A valine on a surface loop of the target, a DUF2237 domain-containing protein from Acinetobacter, gathers a cluster of nanobody side chains around itself. Beside this loop, helices offer both hydrophobic and charged residues. The structures and binding effects described here may be plausible, but they are computed, not measured.

Target: MSYHPDPELNRLNVLGGALASCCFDPITGYYRDGFCHTGYADVGLHTVCAQMTSEFLSFSQRVGNDLTTPLPEVGFAGLQPGDFWCICVTRWVEAYQHQVAPPVKIHACHESVLQFVELETLMEYAV

Starting nanobody: DVQLVESGGGLVQPGGSLRLSCAASESISSVIILAWYRQGPGEQRELVAVIYLKILTRYADSVKGRFTISRDNAKNMVYLLMSNLRPEDTAVYYCNRFDYKPWGQGTQVTVSS

The predicted pose of the binder on its target:
């Protein structure tokens, strides 16, 4: 079941432009519409469009955020290095603190990420 | 692992107020998402209030305008100020980091005349 985004939340990226799509294959986003935007139901704030790396995926599995094991019952095939995915901002920050943060598609990261991460820091990981 | 211990529950009359506290065993300054949940008799645990690092807050519709979540990173404390309490607010209240499995014992709030 997909939710429509909350109309009161804007669609701006961290650079102030229109939020770009993150990925449609695999289709990502809290609402599974390919965009890293958010709404009141998205408590985790899936607002960072990150490119998966082997290091980030391994780290994520170790800290209880397994992004690699398929969950067929909900249509999640698991992620591979190179895939783009909308991840929780807290998980990106956690990885950053452990020096394994993945690159980000900067134009596809929602502006609310800036409440938690300095733009300069995020730009160091732009691809 | 950060352990979170809830306190401050009790028996209160409808319309009353109560402040719940949550003490963390280690620093919470880097914990981006902290939340209060509650579980009434025979019910599933539900999210009540969320606070994000930069004081952004969100609330369940049933408590909006009556409850206030706050955090004091220097004291490693999370608070839930509950006002205008109703019998349906009766529950065990839990404090936790978002998406973490270990739950504390919680603190019981009972609202009855």
């Amino acid at each position: 079941m997909s939710y429509h985004p909350d109309p009161e939340l804007n669609r701006l990226n961290v650079l102030g432009g229109a939020l770009a799509s993150c990925c449609f294959d695999p289709i990502t986003g809290y609402y599974r519409d390919g965009f890293c935007h958010t709404g009141y139901a998205d408590v985790g704030l899936h607002t960072v469009c990150a490119q998966m790396t082997s290091e980030f995926l391994s780290f994520s599995q170790r800290v209880g955020n397994d992004l690699t094991t398929p969950l067929p019952e909900v249509g999640f095939a698991g992620l591979q290095p190179g895939d783009f995915w909308c991840i929780c901002v807290t998980r990106w920050v956690e990885a950053y603190q452990h020096q394994v943060a993945p690159p980000v598609k900067i134009h596809a990261c929602h502006e609310s990420v800036l409440q938690f991460v300095e733009l300069e820091t995020l730009m160091e990981y732009a691809v | 692992d950060v352990q979170l211990v809830e306190s401050g529950g009790g028996l209160v009359q409808p319309g009353g107020s109560l402040r719940l506290s949550c003490a963390a065993s280690e620093s919470i300054s880097s914990v981006i998402i902290l939340a209060w949940y509650r579980q009434g008799p025979g019910e599933q645990r539900e999210l009540v209030a969320v606070i994000y690092l930069k004081i952004l807050t969100r609330y369940a519709d049933s408590v909006k305008g009556r409850f206030t979540i706050s955090r004091d990173n220097a004291k490693n404390m999370v608070y839930l100020l509950m006002s205008n309490l109703r019998p349906e607010d009766t529950a065990v209240y839990y404090c936790n980091r978002f998406d973490y499995k270990p739950w504390g014992q919680g603190t019981q709030v009972t609202v009855s005349s």

Numbering is sequential along each chain and follows no antibody scheme. The valine is target V43, surrounded by binder L47, V50 and F98, with binder Y52 hydrogen-bonding to its backbone. Each mutant changes the reference, meaning the best binder so far.

## Mutant 1: I55R

With I55R in CDR2, predicted affinity increases, and this becomes the reference. Neither side chain touches the target steadily, so local contacts do not explain the gain. The effect may be indirect: binder D99 gains a backbone hydrogen bond to target R91, while binder Y100 settles against R91 and hydrogen-bonds to target E94.

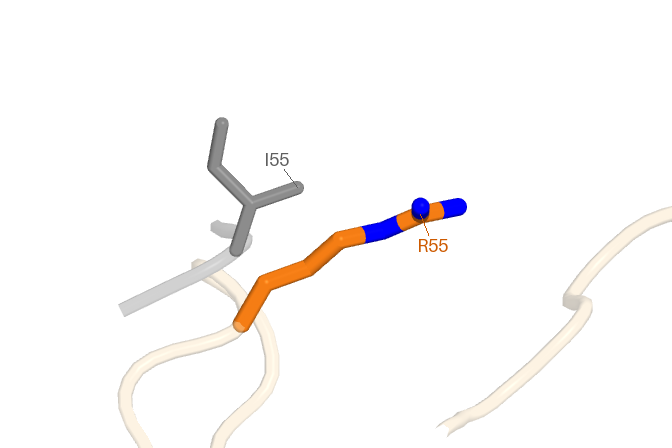
I55R, with the old side chain gray and the new orange; target residues, blue in close-ups, are too distant to appear. Dashes in these pictures mark polar contacts in a single prediction; some don't hold up in repeat predictions, and the text doesn't count them.

## Mutant 2: V50T, Y59E

The CDR2 pair V50T and Y59E comes out behind in the prediction. Binder T50 still meets target V43, and E59 gains a backbone hydrogen bond to target Y40. However, binder R58 loses its bond to the target D42 backbone, and Y100 lets go of target R91 and E94. These losses may outweigh the new bond.

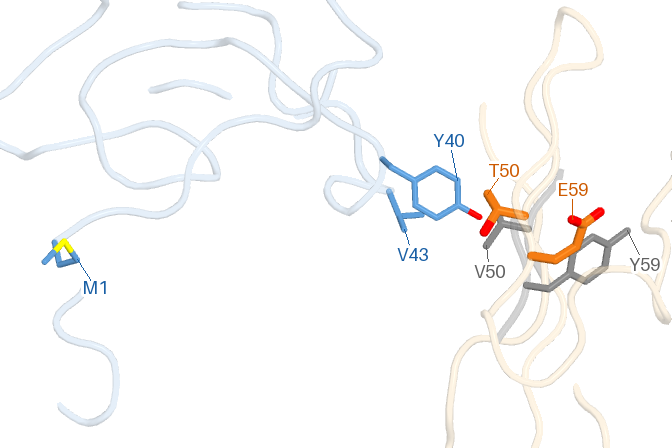
V50T and Y59E beside target M1, Y40 and V43.

## Mutant 3: R58D, F98Q, D99T

Combining R58D in CDR2 with F98Q and D99T in CDR3 gives a far poorer predicted binder, with no reliable placement. In the reference, R58 bonds to the backbone of target Y40 and D42, F98 covers target V43 and G44, and D99 forms a salt bridge with target R91. Charge reversal, lost aromatic surface or the missing bridge could each contribute.

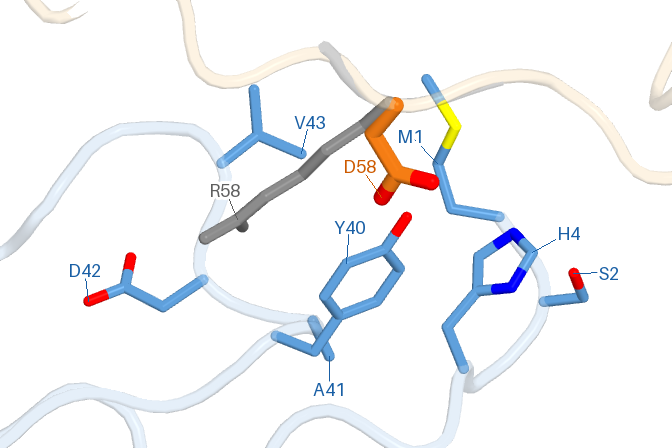
R58D, laid onto the reference pose, near target Y40, D42 and V43.

## Mutant 4: Y52M, T57D

Y52M and T57D, both in CDR2, are together strongly disfavored by the calculation. Binder Y52 lies against target V43 and L45, whereas T57 has no stable partner. Methionine cannot reproduce tyrosine's hydrogen bond to the V43 backbone, a plausible cause, though the mutant's contacts are uncertain.

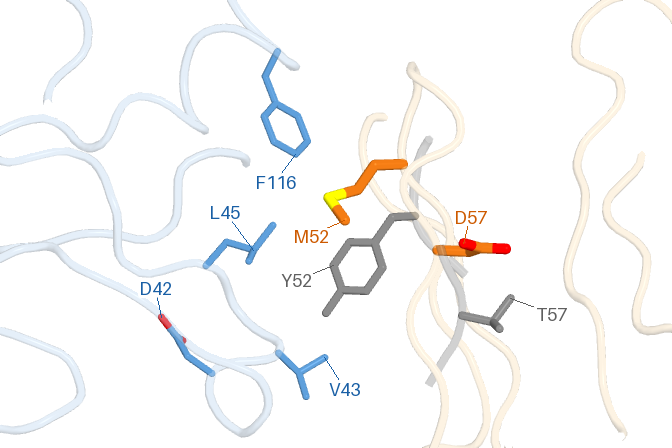
Y52M and T57D with target V43, L45 and F116.

## Mutant 5: K54Y, R58T

The predicted effect of K54Y with R58T in CDR2 is negative. Binder K54 rests on target Q115 in the reference, and threonine is probably too short to replace R58 along the target loop's backbone. Without a trustworthy pose, this remains an inference.

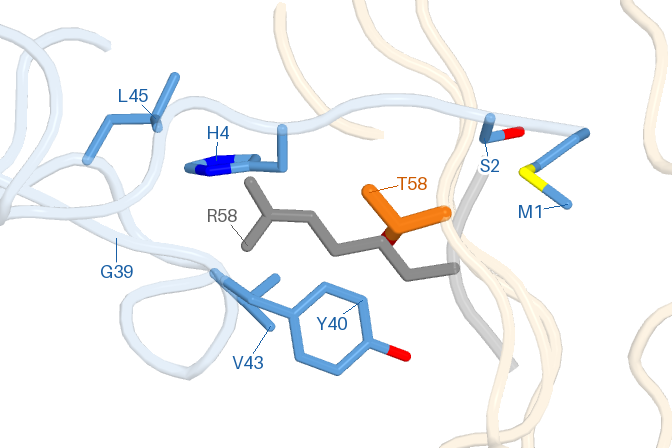
R58T near target G39, Y40 and V43.

## Mutant 6: I32L, I33Y, Y100R

Predicted affinity decreases sharply with I32L and I33Y in CDR1 plus Y100R in CDR3. In the reference, I32 fits against target V89, V93 and F116, I33 against target G44, and Y100 against target T90, R91 and E94. The mutant cannot be placed confidently, and no single change can be blamed.

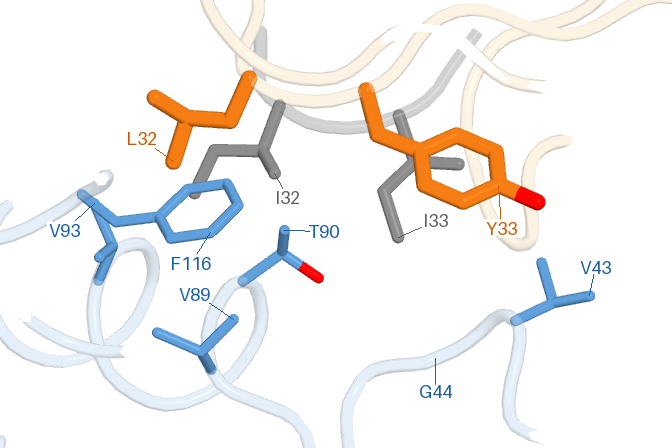
I32L and I33Y facing target G44, V89, V93 and F116.

## Mutant 7: I33V

I33V alone comes out far behind in the prediction, leaving the pose uncertain. Target G44 has no side chain, so binder I33 must reach its backbone to make contact. Valine is just one carbon smaller, which suggests that the fit here is exacting.

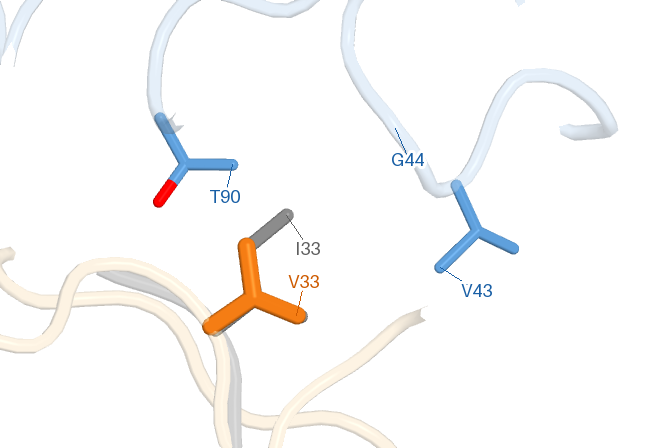
I33V beside target V43, G44 and T90.

## Mutant 8: Y59E, D99T, Y100S

The calculation strongly disfavors Y59E, D99T and Y100S together. Binder Y59 only grazes target Y40, so the likelier costs are losing the charge that pairs with target R91 and the ring that lies across its helix. The new contacts are unresolved.

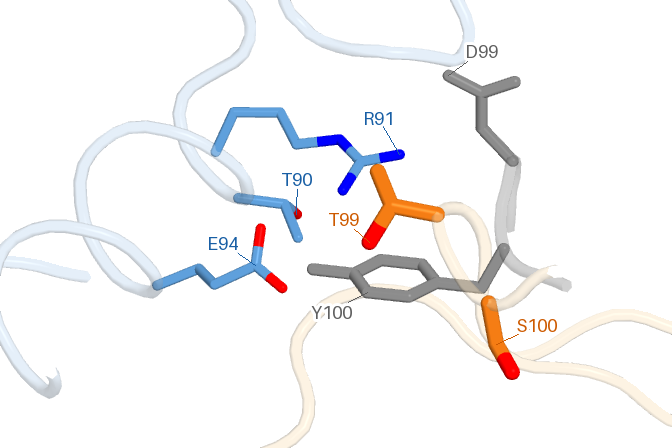
Y100S and D99T, laid onto the reference pose, with target T90, R91 and E94.

## Mutant 9: K54R, R58G, Y100G

K54R, R58G and Y100G make a much poorer predicted binder, without a dependable pose. Binder position 54 keeps its charge, but the glycines remove side chains that hold target Y40 and the helix around target R91. They may also loosen the binder's loops.

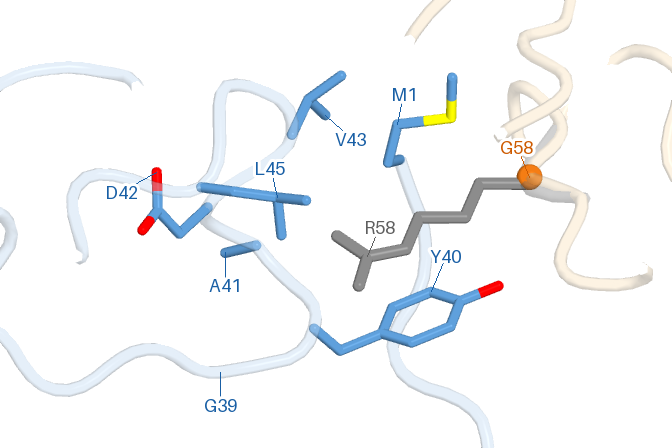
R58G, laid onto the reference pose, near target Y40 and D42.

## Mutant 10: S30M, I33K

In CDR1, S30M with I33K has a large negative predicted effect. Binder S30 hardly reaches target Q97, so suspicion falls on K33, which would bring a charge into the close fit against target G44. No reliable structure confirms this.

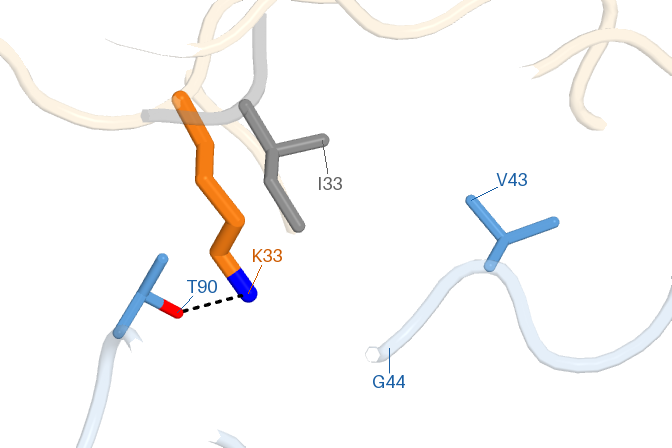
I33K with target V43, G44 and T90.

## Mutant 11: S30E, I33F, Y100T

With S30E, I33F and Y100T, predicted affinity decreases greatly and the placement becomes doubtful. Phenylalanine is hydrophobic like isoleucine but may be too bulky against target G44. Threonine probably cannot reach target E94 as binder Y100 does.

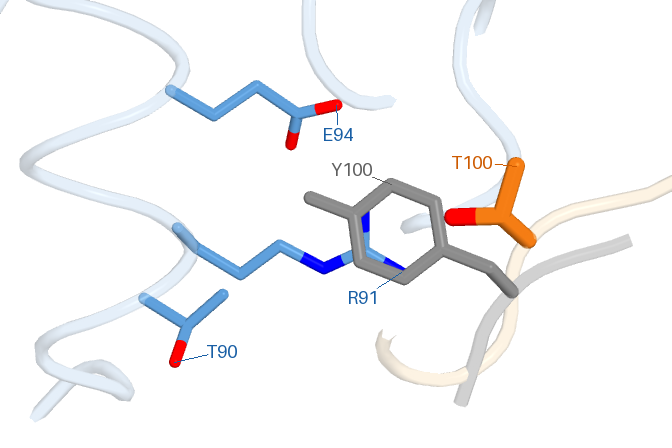
Y100T opposite target T90, R91 and E94.

## Mutant 12: Y52W, Y59W, Y100W

The combination Y52W, Y59W and Y100W is heavily disfavored by the calculation, and no clear pose emerges. Tryptophan is larger and lacks the hydroxyl available to binder Y52 and Y100 for bonding to target V43 and E94, respectively. Keeping these positions aromatic seems insufficient.

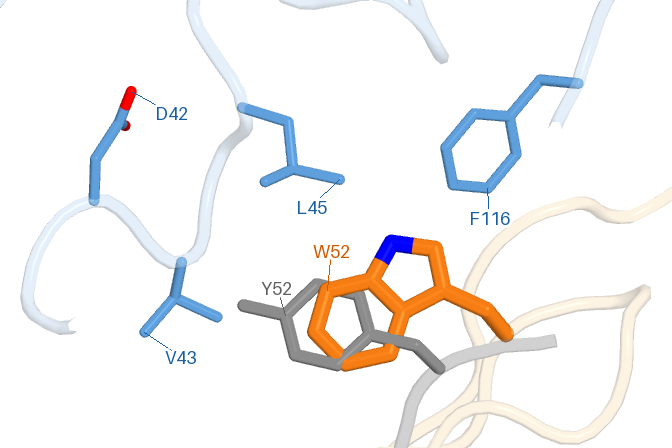
Y52W beside target V43, L45 and F116.

## Mutant 13: I32L, Y52K

Pairing I32L with Y52K comes out far behind in the prediction. Leucine branches differently, which may spoil the fit against target V89, V93 and F116, and lysine would put a charge beside hydrophobic target V43 and L45. The pose is uncertain, and neither change is tested alone.

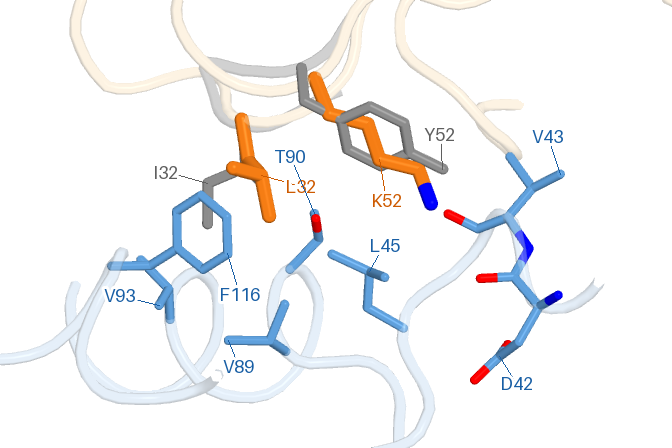
I32L and Y52K, laid onto the reference pose, with target V43, L45, V93 and F116.

## Mutant 14: Y59V, Y100S

Y59V with Y100S yields a far poorer predicted binder that cannot be positioned reliably. Since binder Y59 is peripheral, the simpler reading is that serine is too small to replace Y100 along target T90, R91 and E94.

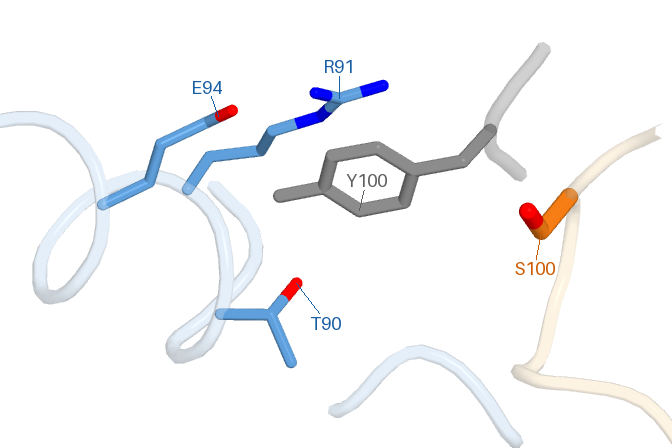
Y100S facing target T90, R91 and E94.

## Mutant 15: D99N, Y100R

With D99N and Y100R, predicted affinity increases greatly, making this the reference. Binder N99 gives up the salt bridge to target R91 but keeps the backbone hydrogen bond. R100 forms a salt bridge with target E94 and lies against target V63.

The pose shifts too: binder R97 pairs with E94, F98 gains a backbone hydrogen bond to R91, and I33 reaches target T90, while R58 loses its bond to target D42. A more positive CDR3 seems to suit the acidic E94. Y100R also appears in mutant 6, so its accompanying changes evidently matter.

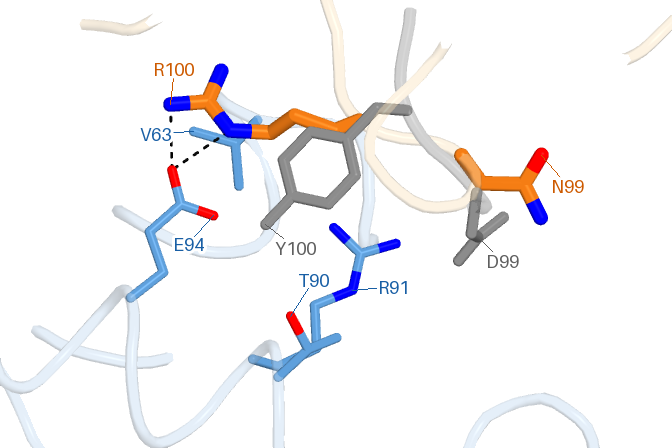
Y100R and D99N with target V63, T90, R91 and E94.

## Mutant 16: L56M, K101L

The predicted effect of L56M in CDR2 with K101L in CDR3 is positive, and both are carried forward. Binder M56 brushes target Q115, where leucine has no lasting contact. L101 keeps lysine's backbone-to-backbone hydrogen bond with target V63 and its packing against V63 and G64. Leucine may better suit this nonpolar spot, but the contacts change too little to explain the gain.

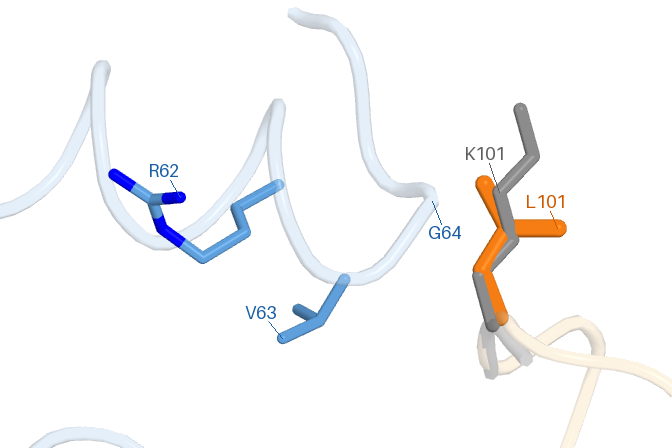
K101L beside target R62, V63 and G64.

## Mutant 17: M56P, R58K, F98W

M56P, R58K and F98W come out ahead in the prediction and form the next reference. Binder P56 loses the faint contact with target Q115. K58 keeps the packing and backbone bond at target Y40, but drops R58's contacts with target M1 and D42, the latter having returned in mutant 16. W98 retains phenylalanine's contacts and extends to target T90, while binder R55 now meets target L45 and forms a salt bridge with target E8. These additions plausibly outweigh the losses, though no change is isolated.

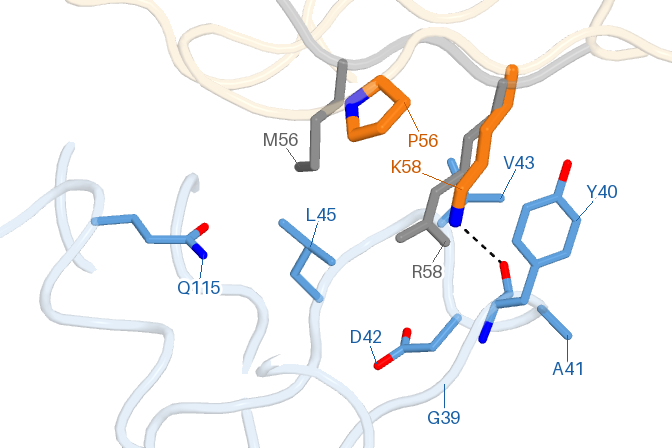
R58K and M56P near target Y40, D42 and Q115.

## Mutant 18: Y52D, R100K, L101E

Y52D, R100K and L101E are together strongly disfavored by the calculation, with no credible pose. The new acids would face hydrophobic target L45 and V63, where shedding water is likely costly. Lysine keeps the positive charge but may pair less well with target E94.

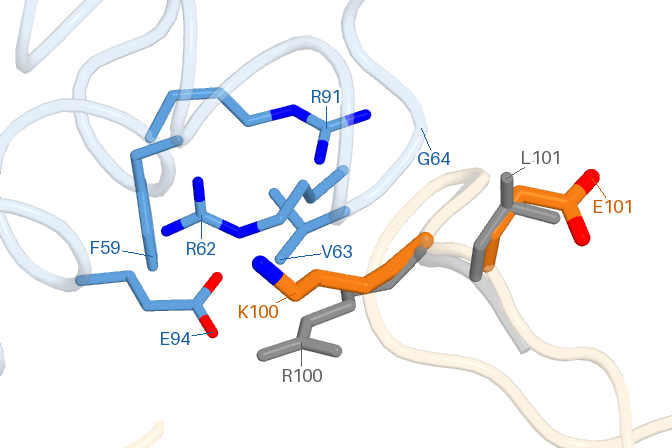
L101E and R100K, laid onto the reference pose, with target V63, G64 and E94.

## What this target wants

The best design is mutant 17, a far better predicted binder than the start, with a confidently modelled interface. It carries I55R, L56P, R58K, F98W, D99N, Y100R and K101L.

Final nanobody: DVQLVESGGGLVQPGGSLRLSCAASESISSVIILAWYRQGPGEQRELVAVIYLKRPTKYADSVKGRFTISRDNAKNMVYLLMSNLRPEDTAVYYCNRWNRLPWGQGTQVTVSS

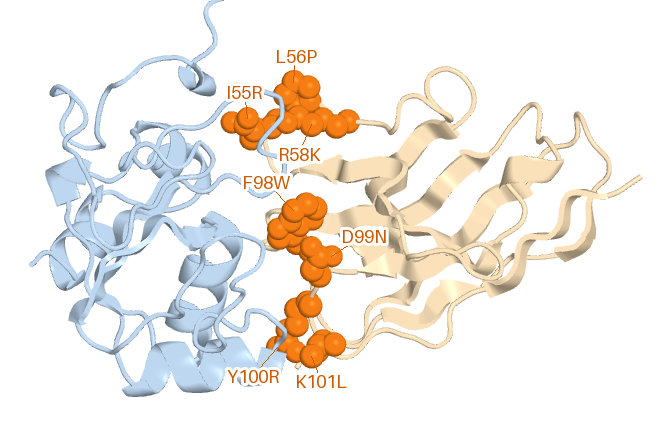
The final complex, with the target pale blue, the binder pale orange and side chains that differ from the start as orange spheres.

The predictions favor close hydrophobic cover of target V43, G44 and L45 by binder I33, L47, V50, Y52 and a large aromatic at 98, with Y52 also bonding to the loop's backbone. Binder I32 and L53 supply aliphatic side chains for the helical patch around target F116, and L101 lies along target V63. Around this core, long positive side chains are favored: binder R97 and R100 for target E94, R55 for target E8, and lysine or arginine at 58 for the target Y40 backbone. Neutral asparagine serves at 99, at least alongside R100.

The clearest thing to avoid is replacing binder I33, where even valine is strongly disfavored. On the less direct evidence of combined changes, the predictions also argue against replacing Y52, placing short side chains at 58 or 100, and setting acids against the target's hydrophobic patches.